One acidic residue stands out on this target: a glutamate on a helix, with valine, leucine and alanine close by in the sequence. A binder has to satisfy its charge while also covering greasy surface. The target is a MIP18 family-like domain-containing protein from bacteria, and the binder is a nanobody.

Target sequence: MRDAFRSVYDPEFGVSVEDLGLIYDIRVDSGGRAMIEMTLTSMYCPAGEVILAGVQAAARAVPGVTDVEVSLVWTPAWTPDRLSAEARRQLGWGGTSLQG
Starting binder sequence: EVQLVESGGGLVQAGGSLRLSCAASGFTFSILTTTWYRQAPGKEREWVAAINKYGGTTYADSVKGRFTISRDNSKNTVYLQMNSLKPEDTAVYYCNVFGRLSRLTWRDYWGQGTQVTVSS

In silico complex, binder last:
């Protein structure tokens, strides 16, 4: 499921929600409901609804998922420390190779 | 109580048209996406078309140019206009809404489905 979120982009950064570290928790119950806990880079993110819809669409496409529920949480607050190595390279925050 | 009611299905000859409706009620608001899916006997449920809160639309390749999704906000209703219908379009069509459950939580909601049958 996490790999599906690499196709969901934050339009402000052009970086996937997975690479931004916005997805805090993923659970799927026995009935196929995916319950996703996520955050945004700030409470004032104008793209929040686009991101939520994208997360739902990606999760719904995973085999075995029948329903999706997405919850926004603000604790712990997102920080740049959550960026993947790939995201750091794309945003210019890391200078090293992002090889394997 | 949140309810989605699909209607407009039926039997039609190949080359014909149908307009499906998905009427939403009981939402306090923040429907982010309305999506049509279809499921033919013995097959998995297939994504067909979606319309977002801002009117943006997307379509599966198999229906592009033949199907049009639209919304009437005054009626809380999303439509799927299906033209140039083919026998392979035969399926139960389901409406899905991704909308607000509570202040910080959004959830999928499903309708009951409406049967579309395209005869050759």
């Amino acid at each position: 499921m996490r790999d599906a979120f690499r196709s969901v982009y934050d339009p402000e950064f052009g970086v996937s929600v997975e690479d931004l570290g916005l997805i805090y928790d993923i659970r799927v119950d026995s009935g196929g409901r995916a319950m996703i806990e996520m955050t945004l880079t700030s409470m004032y993110c104008p793209a929040g609804e686009v991101i939520l819809a994208g997360v739902q669409a990606a999760a719904r496409a995973v085999p075995g998922v029948t329903d999706v529920e997405v919850s926004l949480v603000w604790t712990p607050a997102w920080t740049p420390d959550r960026l993947s190595a790939e995201a750091r390279r794309q945003l210019g925050w890391g200078g090293t190779s992002l090889q394997g | 109580e949140v309810q989605l009611v699909e209607s407009g299905g039926g039997l039609v000859q190949a080359g014909g048209s149908l307009r499906l409706s998905c009427a939403a009620s009981g939402f306090t608001f923040s429907i982010l996406t309305t999506t049509w899916y279809r499921q033919a006997p013995g097959k998995e449920r297939e994504w067909v078309a979606a319309i977002n809160k801002y009117g943006g639309t997307t379509y599966a390749d198999s229906v592009k140019g033949r199907f049009t999704i639209s919304r009437d906000n005054s009626k809380n209703t999303v439509y799927l206009q299906m033209n140039s219908l083919k026998p392979e379009d035969t399926a139960v069509y389901y409406c899905n809404v991704f909308g607000r459950l509570s202040r910080l939580t959004w959830r999928d909601y499903w309708g009951q489905g409406t049967q579309v049958t395209v005869s050759s």

That glutamate is Glu49. Around it lie helix residues Leu52, Ala53, Gln56 and Arg60, and a strand running from Asp67 to Leu72. Residues are numbered sequentially along each chain. Every structure and every binding outcome here is computed, not measured, so each verdict is a prediction. The incumbent is the best design so far, at first the starting binder, and each variant is compared with it.

## Leu32 and Phe98

Does L32I/F98Y strengthen how the binder is predicted to hold onto the target? In the incumbent, CDR1 Leu32 packs against the target's Glu49 and Leu52. CDR3 Phe98 rests on Leu52, Ala53, Gln56 and Val70.

No, predicted binding gets much weaker. The model finds no dependable placement for the variant, so it offers no new contacts to read. Tyr98 keeps the ring but adds a polar hydroxyl, which may suit this largely nonpolar patch poorly. The two mutations are not separated, and the incumbent stays.

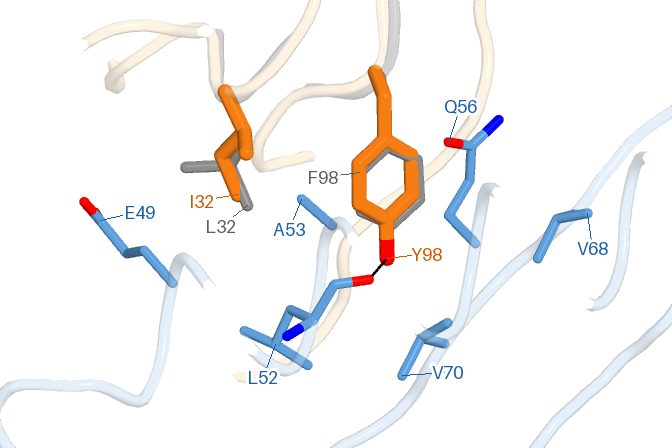
L32I/F98Y, with old side chains in gray, new ones in orange and target residues, including Glu49, Leu52 and Val70, in blue. Dashes in these pictures mark polar contacts in a single prediction; the discussion ignores those that don't recur across predictions.

## Thr58, Leu104 and Thr105

Is the T58N/L104G/T105I variant worth pursuing for predicted binding? CDR2 Thr58 has no steady target contact. In CDR3, the backbone of Leu104 hydrogen-bonds with the backbone of the target's Leu72, while Thr105 packs on Glu69 and hydrogen-bonds to Ser71.

Not for binding; the prediction is about unchanged. Gly104 keeps the backbone bond, and Ile105 still packs on Glu69 but loses the bond to Ser71. Asn58 touches nothing steadily. The backbone link probably survives because it does not depend on a large side chain. The incumbent stays.

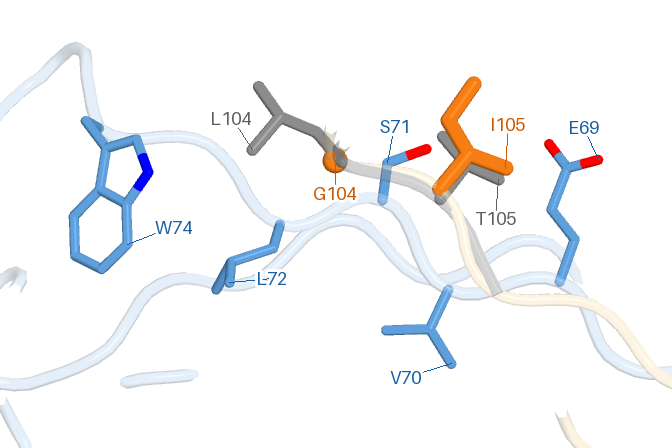
L104G and T105I beside the target's Glu69, Ser71 and Leu72.

## Tyr54 and Thr105

Is the Y54K/T105D variant predicted to be a stronger binder? CDR2 Tyr54 hydrogen-bonds to the target's Glu49, and Thr105 packs on Glu69 and hydrogen-bonds to Ser71.

No, it is predicted to be a far weaker binder, with no reliable docked arrangement. Asp105 would bring negative charge towards Glu69, a likely source of repulsion. Lys54 would at least have the charge to suit Glu49, but the pair cannot show what each mutation does alone. The incumbent stays.

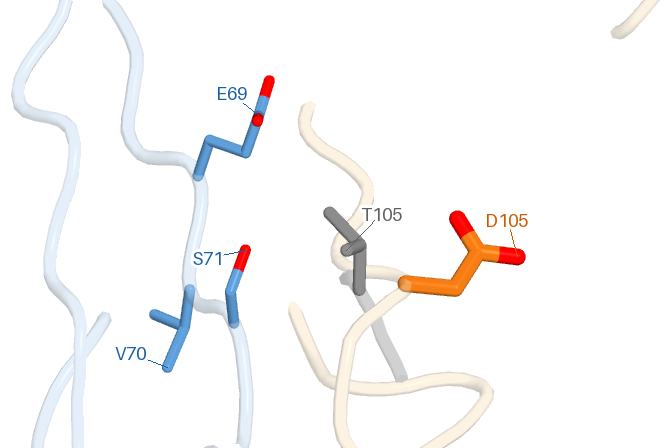
T105D laid onto the incumbent's pose, near the target's Glu69, Val70 and Ser71.

## Ser30 and Tyr54

Indicate whether S30H/Y54W raises, lowers, or preserves predicted binding to the target. CDR1 Ser30 only grazes the target's Glu49, and CDR2 Tyr54 hydrogen-bonds to it.

It raises it. Trp54 gives up the hydrogen bond but packs on both Glu49 and Val50, while His30 makes no steady contact. The larger aromatic surface of tryptophan is a plausible reason for the gain, though His30 cannot be excluded. This variant becomes the incumbent.

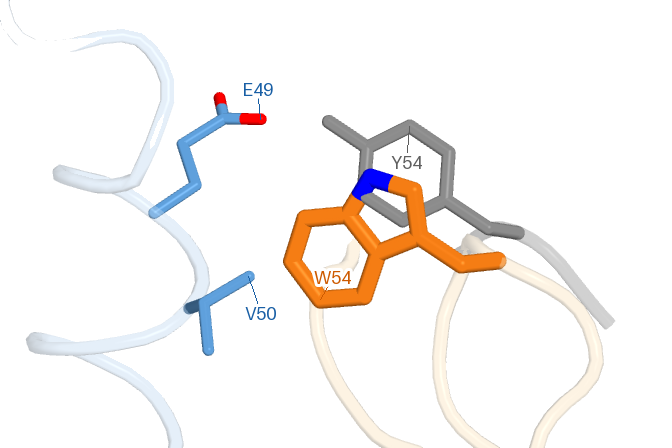
Y54W beside the target's Glu49 and Val50.

## Asn96 and Phe98

Suppose N96D/F98I were introduced into the binder. What would happen to its predicted binding? Both residues are in CDR3: Asn96 brushes the target's Gln56, and Phe98 packs on Leu52, Ala53, Gln56 and Val70.

It would probably weaken greatly. No trustworthy pose emerges, so the fate of these contacts is unknown. Isoleucine is greasy but lacks phenylalanine's flat aromatic ring, which may matter on this patch. Asp96 could also contribute. The incumbent stays.

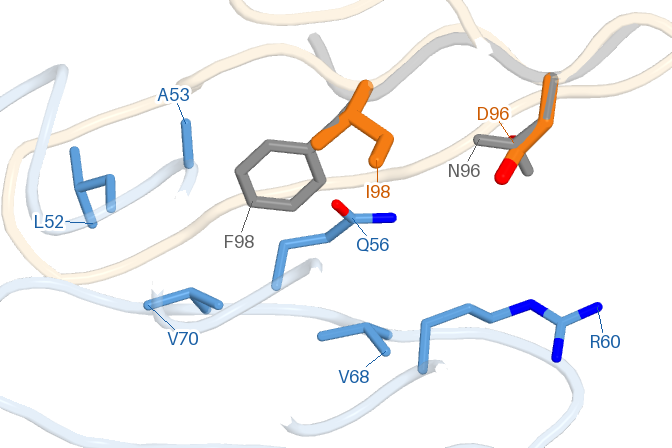
N96D and F98I laid onto the incumbent's pose, near the target's Leu52, Gln56 and Val70.

## Thr33 and Arg107

Does T33I/R107E make the predicted binder–target association less stable? CDR1 Thr33 lightly touches the target's Ala53. CDR3 Arg107 packs on Glu69 and forms a salt bridge with it.

Yes, the association is predicted to become much less stable, and the modelled complex does not settle. Glu107 reverses the charge facing Glu69, so attraction would likely turn into repulsion. Ile33 remains untested on its own. The incumbent stays.

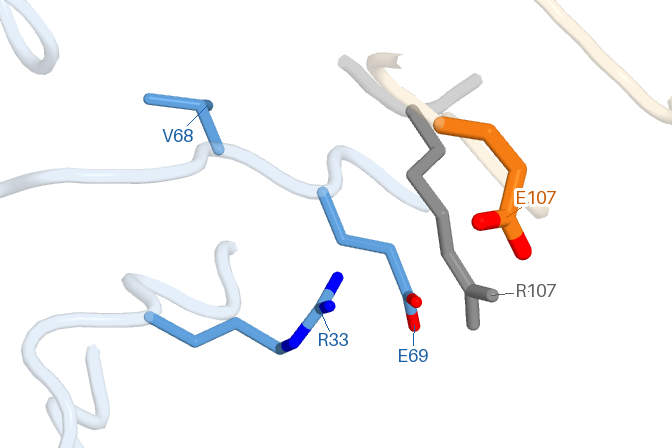
R107E laid onto the incumbent's pose, near the target's Arg33, Val68 and Glu69.

## Leu32, Phe98 and Asp108

Does L32M/F98T/D108Y strengthen how the binder is predicted to hold onto the target? Leu32 packs on the target's Glu49 and Leu52, and Phe98 covers Leu52, Ala53, Gln56 and Val70. CDR3 Asp108 hydrogen-bonds to Gln56 and packs on it and Val68. Its side chain also bonds to Val68's backbone, as does its own backbone.

No, predicted binding gets much weaker, and no pose can be relied on. Tyr108 lacks aspartate's compact, charged carboxylate and may not replace its bonds. With three mutations together, the blame cannot be divided. The incumbent stays.

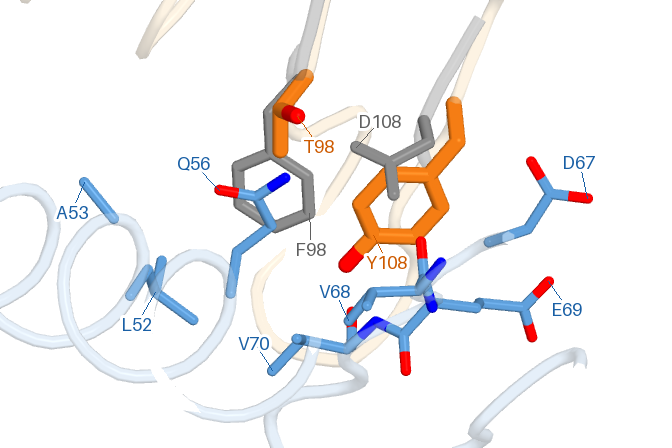
F98T and D108Y laid onto the incumbent's pose, near the target's Gln56, Val68 and Val70.

## Asn96, Gly99 and Leu104

Is the N96L/G99L/L104N variant worth pursuing for predicted binding? All three sites are in CDR3. Asn96 skims the target's Gln56, Gly99 has no steady contact, and Leu104 shares a backbone hydrogen bond with Leu72.

Yes, it is predicted to bind better. Leu96 now packs on Arg60. Asn104 keeps the backbone bond and also packs on Leu72, while Leu99 still makes no steady contact. Elsewhere, Thr105 loses its bond to Ser71 and Trp110 loses one to Asp67. The new packing probably outweighs those losses, but no single mutation earns the credit. This variant becomes the incumbent.

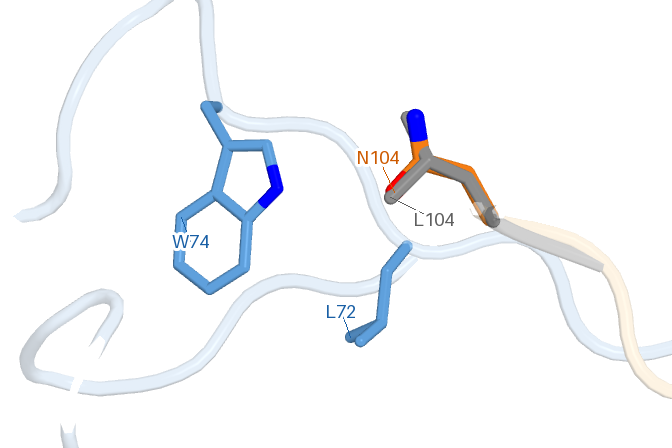
L104N beside the target's Leu72 and Trp74.

## Phe98 and Asp108

Is the F98L/D108M variant predicted to be a stronger binder? Phe98 packs on the target's Leu52, Ala53, Gln56 and Val70. Asp108 hydrogen-bonds to Gln56 and to Val68's backbone, and packs on Gln56, Asp67 and Val68.

No, it is predicted to be a much weaker binder, without a convincing pose. Methionine has no carboxylate to replace aspartate's hydrogen bonds, a likely cost. Leu98 may add to it. The incumbent stays.

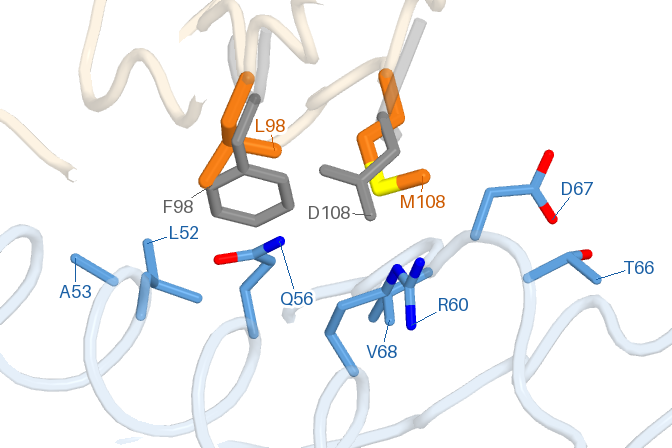
F98L and D108M laid onto the incumbent's pose, near the target's Leu52, Gln56 and Val68.

## Thr105 and Arg107

Indicate whether T105S/R107G raises, lowers, or preserves predicted binding to the target. Thr105 packs on the target's Glu69. Arg107 packs on Glu69 and forms a salt bridge with it, despite sitting close to the like-charged Arg33.

It lowers it greatly. Here the modelled contacts can be read: Ser105 hydrogen-bonds to Glu69, but Gly107 only grazes Val68 and Glu69. Asp108 gains a salt bridge with Arg60, and Trp110 a hydrogen bond to Asp67. Those gains evidently do not compensate, perhaps because glycine leaves Glu69 without its charged partner. The incumbent stays.

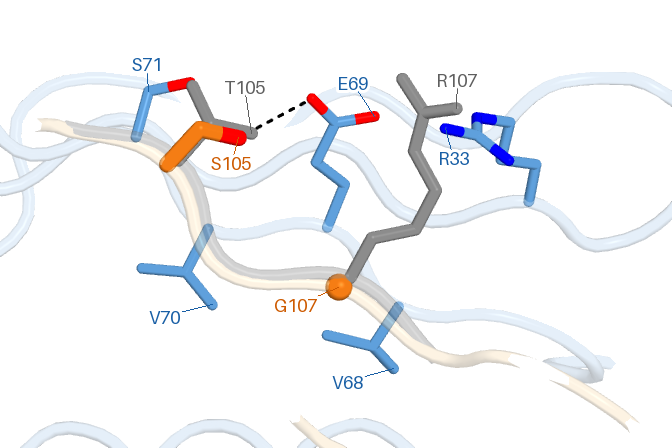
T105S and R107G beside the target's Arg33, Glu69 and Ser71.

## Asn104 and Asp108

Suppose N104K/D108S were introduced into the binder. What would happen to its predicted binding? Asn104 packs on the target's Leu72 and shares a backbone bond with it. Asp108 hydrogen-bonds to Gln56 and to Val68's backbone.

It would probably weaken greatly, as the model reaches no firm pose. Serine is polar but smaller than aspartate and uncharged, so it may not span the same contacts. Lys104 could be equally at fault. The incumbent stays.

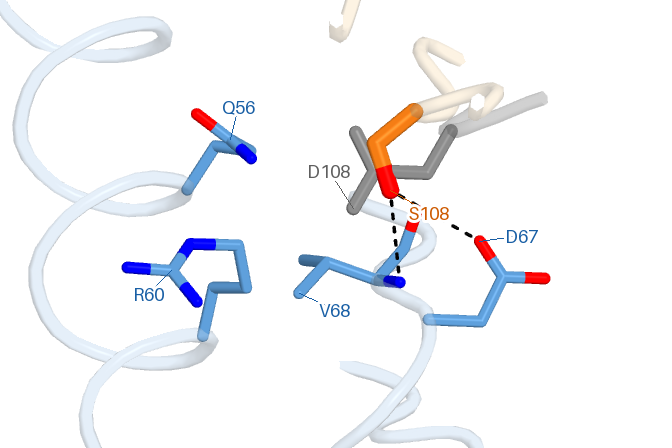
D108S near the target's Gln56, Arg60, Asp67 and Val68.

## Leu32, Thr105 and Trp106

Does L32F/T105I/W106F make the predicted binder–target association less stable? Leu32 packs on the target's Glu49, and Thr105 on Glu69. CDR3 Trp106 packs on Leu52 and Leu72 and shares a backbone hydrogen bond with Val70.

Yes, the association is predicted to become less stable, though the drop is not among the largest. Phe32 and Phe106 keep their predecessors' contacts, Ile105 adds packing on Ser71, and His30 gains a hydrogen bond to Glu49. Only Phe98's packing on Leu52 disappears. These contacts do not fully explain the decline; phenylalanine's smaller ring at 106 is one possibility. The incumbent stays.

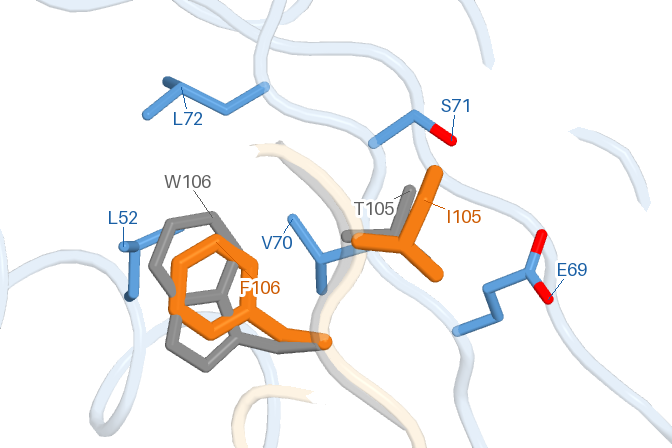
T105I and W106F beside the target's Leu52, Glu69, Ser71 and Leu72.

## Leu32 and Arg107

Does L32K/R107N strengthen how the binder is predicted to hold onto the target? Leu32 packs on the target's Glu49, while Arg107 packs on Glu69 and forms a salt bridge with it.

No, predicted binding gets much weaker, and the pose is not dependable. Asparagine is polar but neutral, so it cannot form the salt bridge to Glu69. Lys32 has a charge opposite to Glu49's, yet that does not rescue the pair. The incumbent stays.

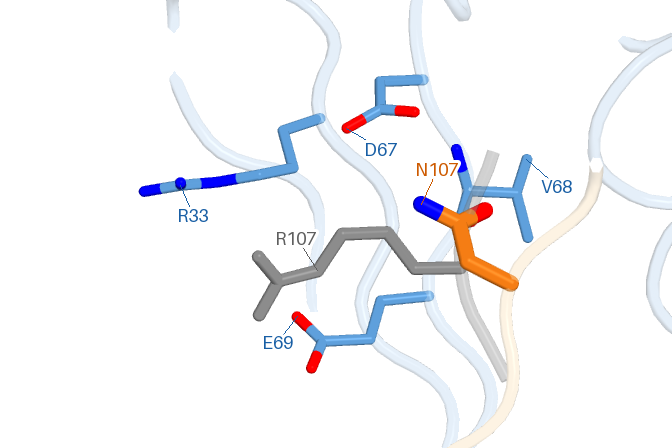
R107N near the target's Arg33, Asp67, Val68 and Glu69.

## Leu32, Asn104 and Arg107

Is the L32V/N104F/R107Y variant worth pursuing for predicted binding? Leu32 packs on the target's Glu49, and Asn104 on Leu72, with a backbone bond there too. Arg107 forms its salt bridge with Glu69.

No, it is predicted to bind much worse, again without a settled pose. Tyrosine offers size but no positive charge for Glu69, a probable loss. Val32 and Phe104 remain possible contributors. The incumbent stays.

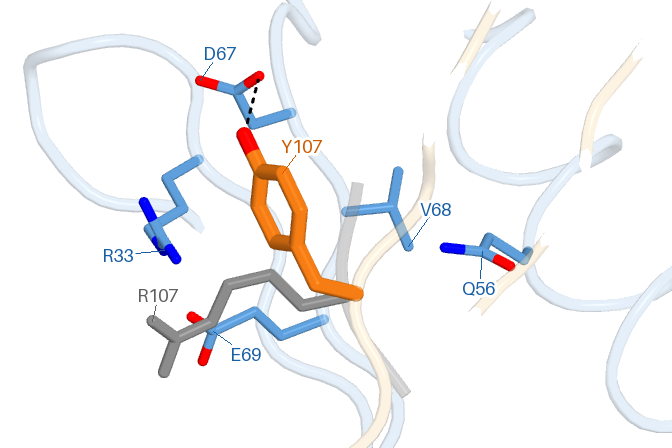
R107Y near the target's Arg33, Gln56, Val68 and Glu69.

## Lys53, Phe98 and Arg103

Is the K53Q/F98L/R103L variant predicted to be a stronger binder? CDR2 Lys53 forms a salt bridge with the target's Glu49. Phe98 packs on Leu52, Ala53, Gln56 and Val70, and CDR3 Arg103 has no steady contact.

No, it is predicted to be a far weaker binder, and its contacts cannot be resolved. Glutamine is neutral, so the salt bridge to Glu49 would be lost. Leu98, without an aromatic ring, may also hurt. The incumbent stays.

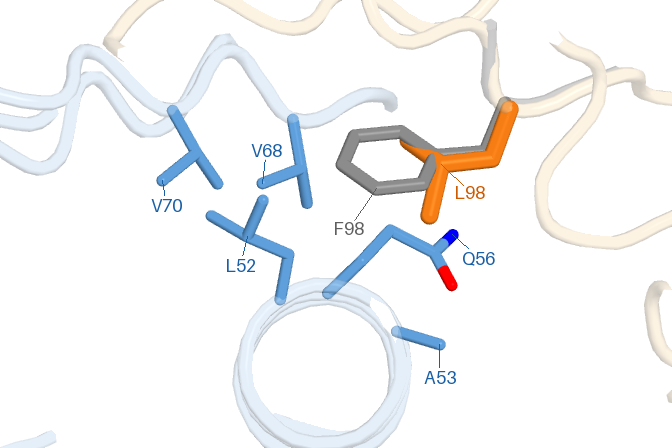
F98L laid onto the incumbent's pose, near the target's Leu52, Ala53, Gln56 and Val70.

## Phe29 and Thr105

Indicate whether F29Y/T105I raises, lowers, or preserves predicted binding to the target. CDR1 Phe29 has no steady target contact, and Thr105 packs on the target's Glu69.

It raises it. Ile105 packs on both Glu69 and Ser71, while Tyr29 still touches nothing steadily. His30 now packs on and hydrogen-bonds to Glu49, and Trp106 also hydrogen-bonds to it. Phe98 loses its packing on Leu52, and Asn104 on Leu72. The stronger engagement of Glu49 probably outweighs this, though neither mutation is isolated. This variant becomes the incumbent.

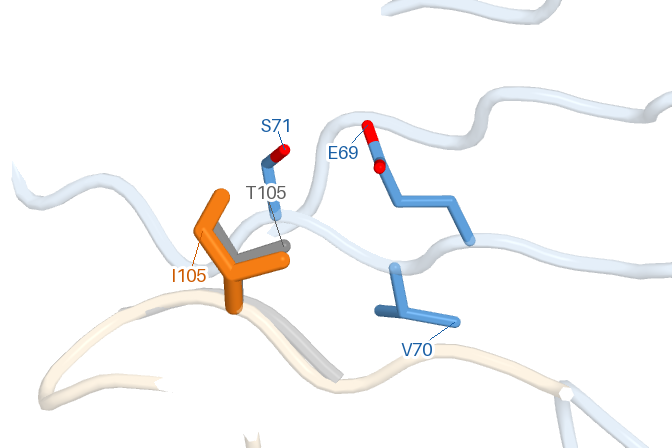
T105I beside the target's Glu69, Val70 and Ser71.

## What this target wants from a binder

The last incumbent is the best design overall, predicted to bind far better than the starting binder. It carries F29Y, S30H, Y54W, N96L, G99L, L104N and T105I.

Final binder sequence: EVQLVESGGGLVQAGGSLRLSCAASGFTYHILTTTWYRQAPGKEREWVAAINKWGGTTYADSVKGRFTISRDNSKNTVYLQMNSLKPEDTAVYYCLVFLRLSRNIWRDYWGQGTQVTVSS

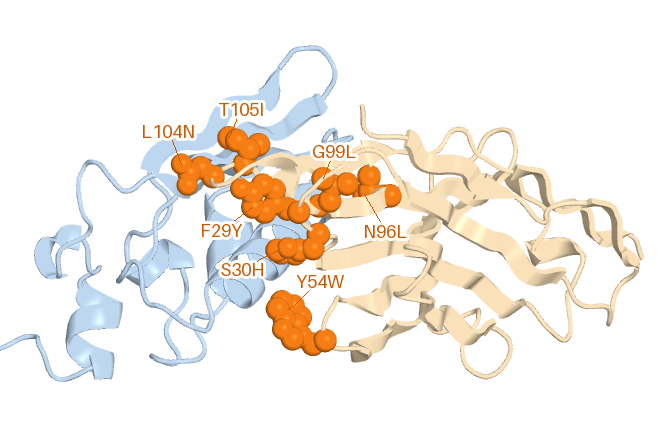
The whole final complex, with the target in pale blue, the binder in pale orange and the side chains that differ from the start as orange spheres.

The predictions favor surrounding the target's Glu49 with complementary partners: a positive Lys53, a broad aromatic at 54, and His30 and Trp106 as hydrogen-bonding neighbors. Leu32 is best left alone, since every variant that changes it falls, though always alongside other mutations.

In CDR3, they favor keeping phenylalanine at 98. Tyrosine, isoleucine, threonine and leucine all appear in much weaker variants, which suggests a need for a ring that is both aromatic and nonpolar. Arg107 seems to be wanted for its positive charge against Glu69: glutamate, glycine, asparagine and tyrosine all coincide with large losses. Asp108 seems to be wanted for its compact carboxylate, which reaches Gln56 and the backbone of Val68; tyrosine, methionine and serine fare badly there. None of these substitutions is tested alone.

Other positions leave more room. Position 105 accepts isoleucine in a neutral variant and an improved one, but negative charge beside Glu69 looks unwise. At 104 the backbone bond to Leu72 matters more clearly than the side chain: glycine is tolerated and asparagine sits in a better variant, while lysine and phenylalanine appear only in failing ones. Leucine at 96 can pack on Arg60. Above all, the predictions advise against trading away the charged and aromatic anchors in CDR3 for new contacts elsewhere.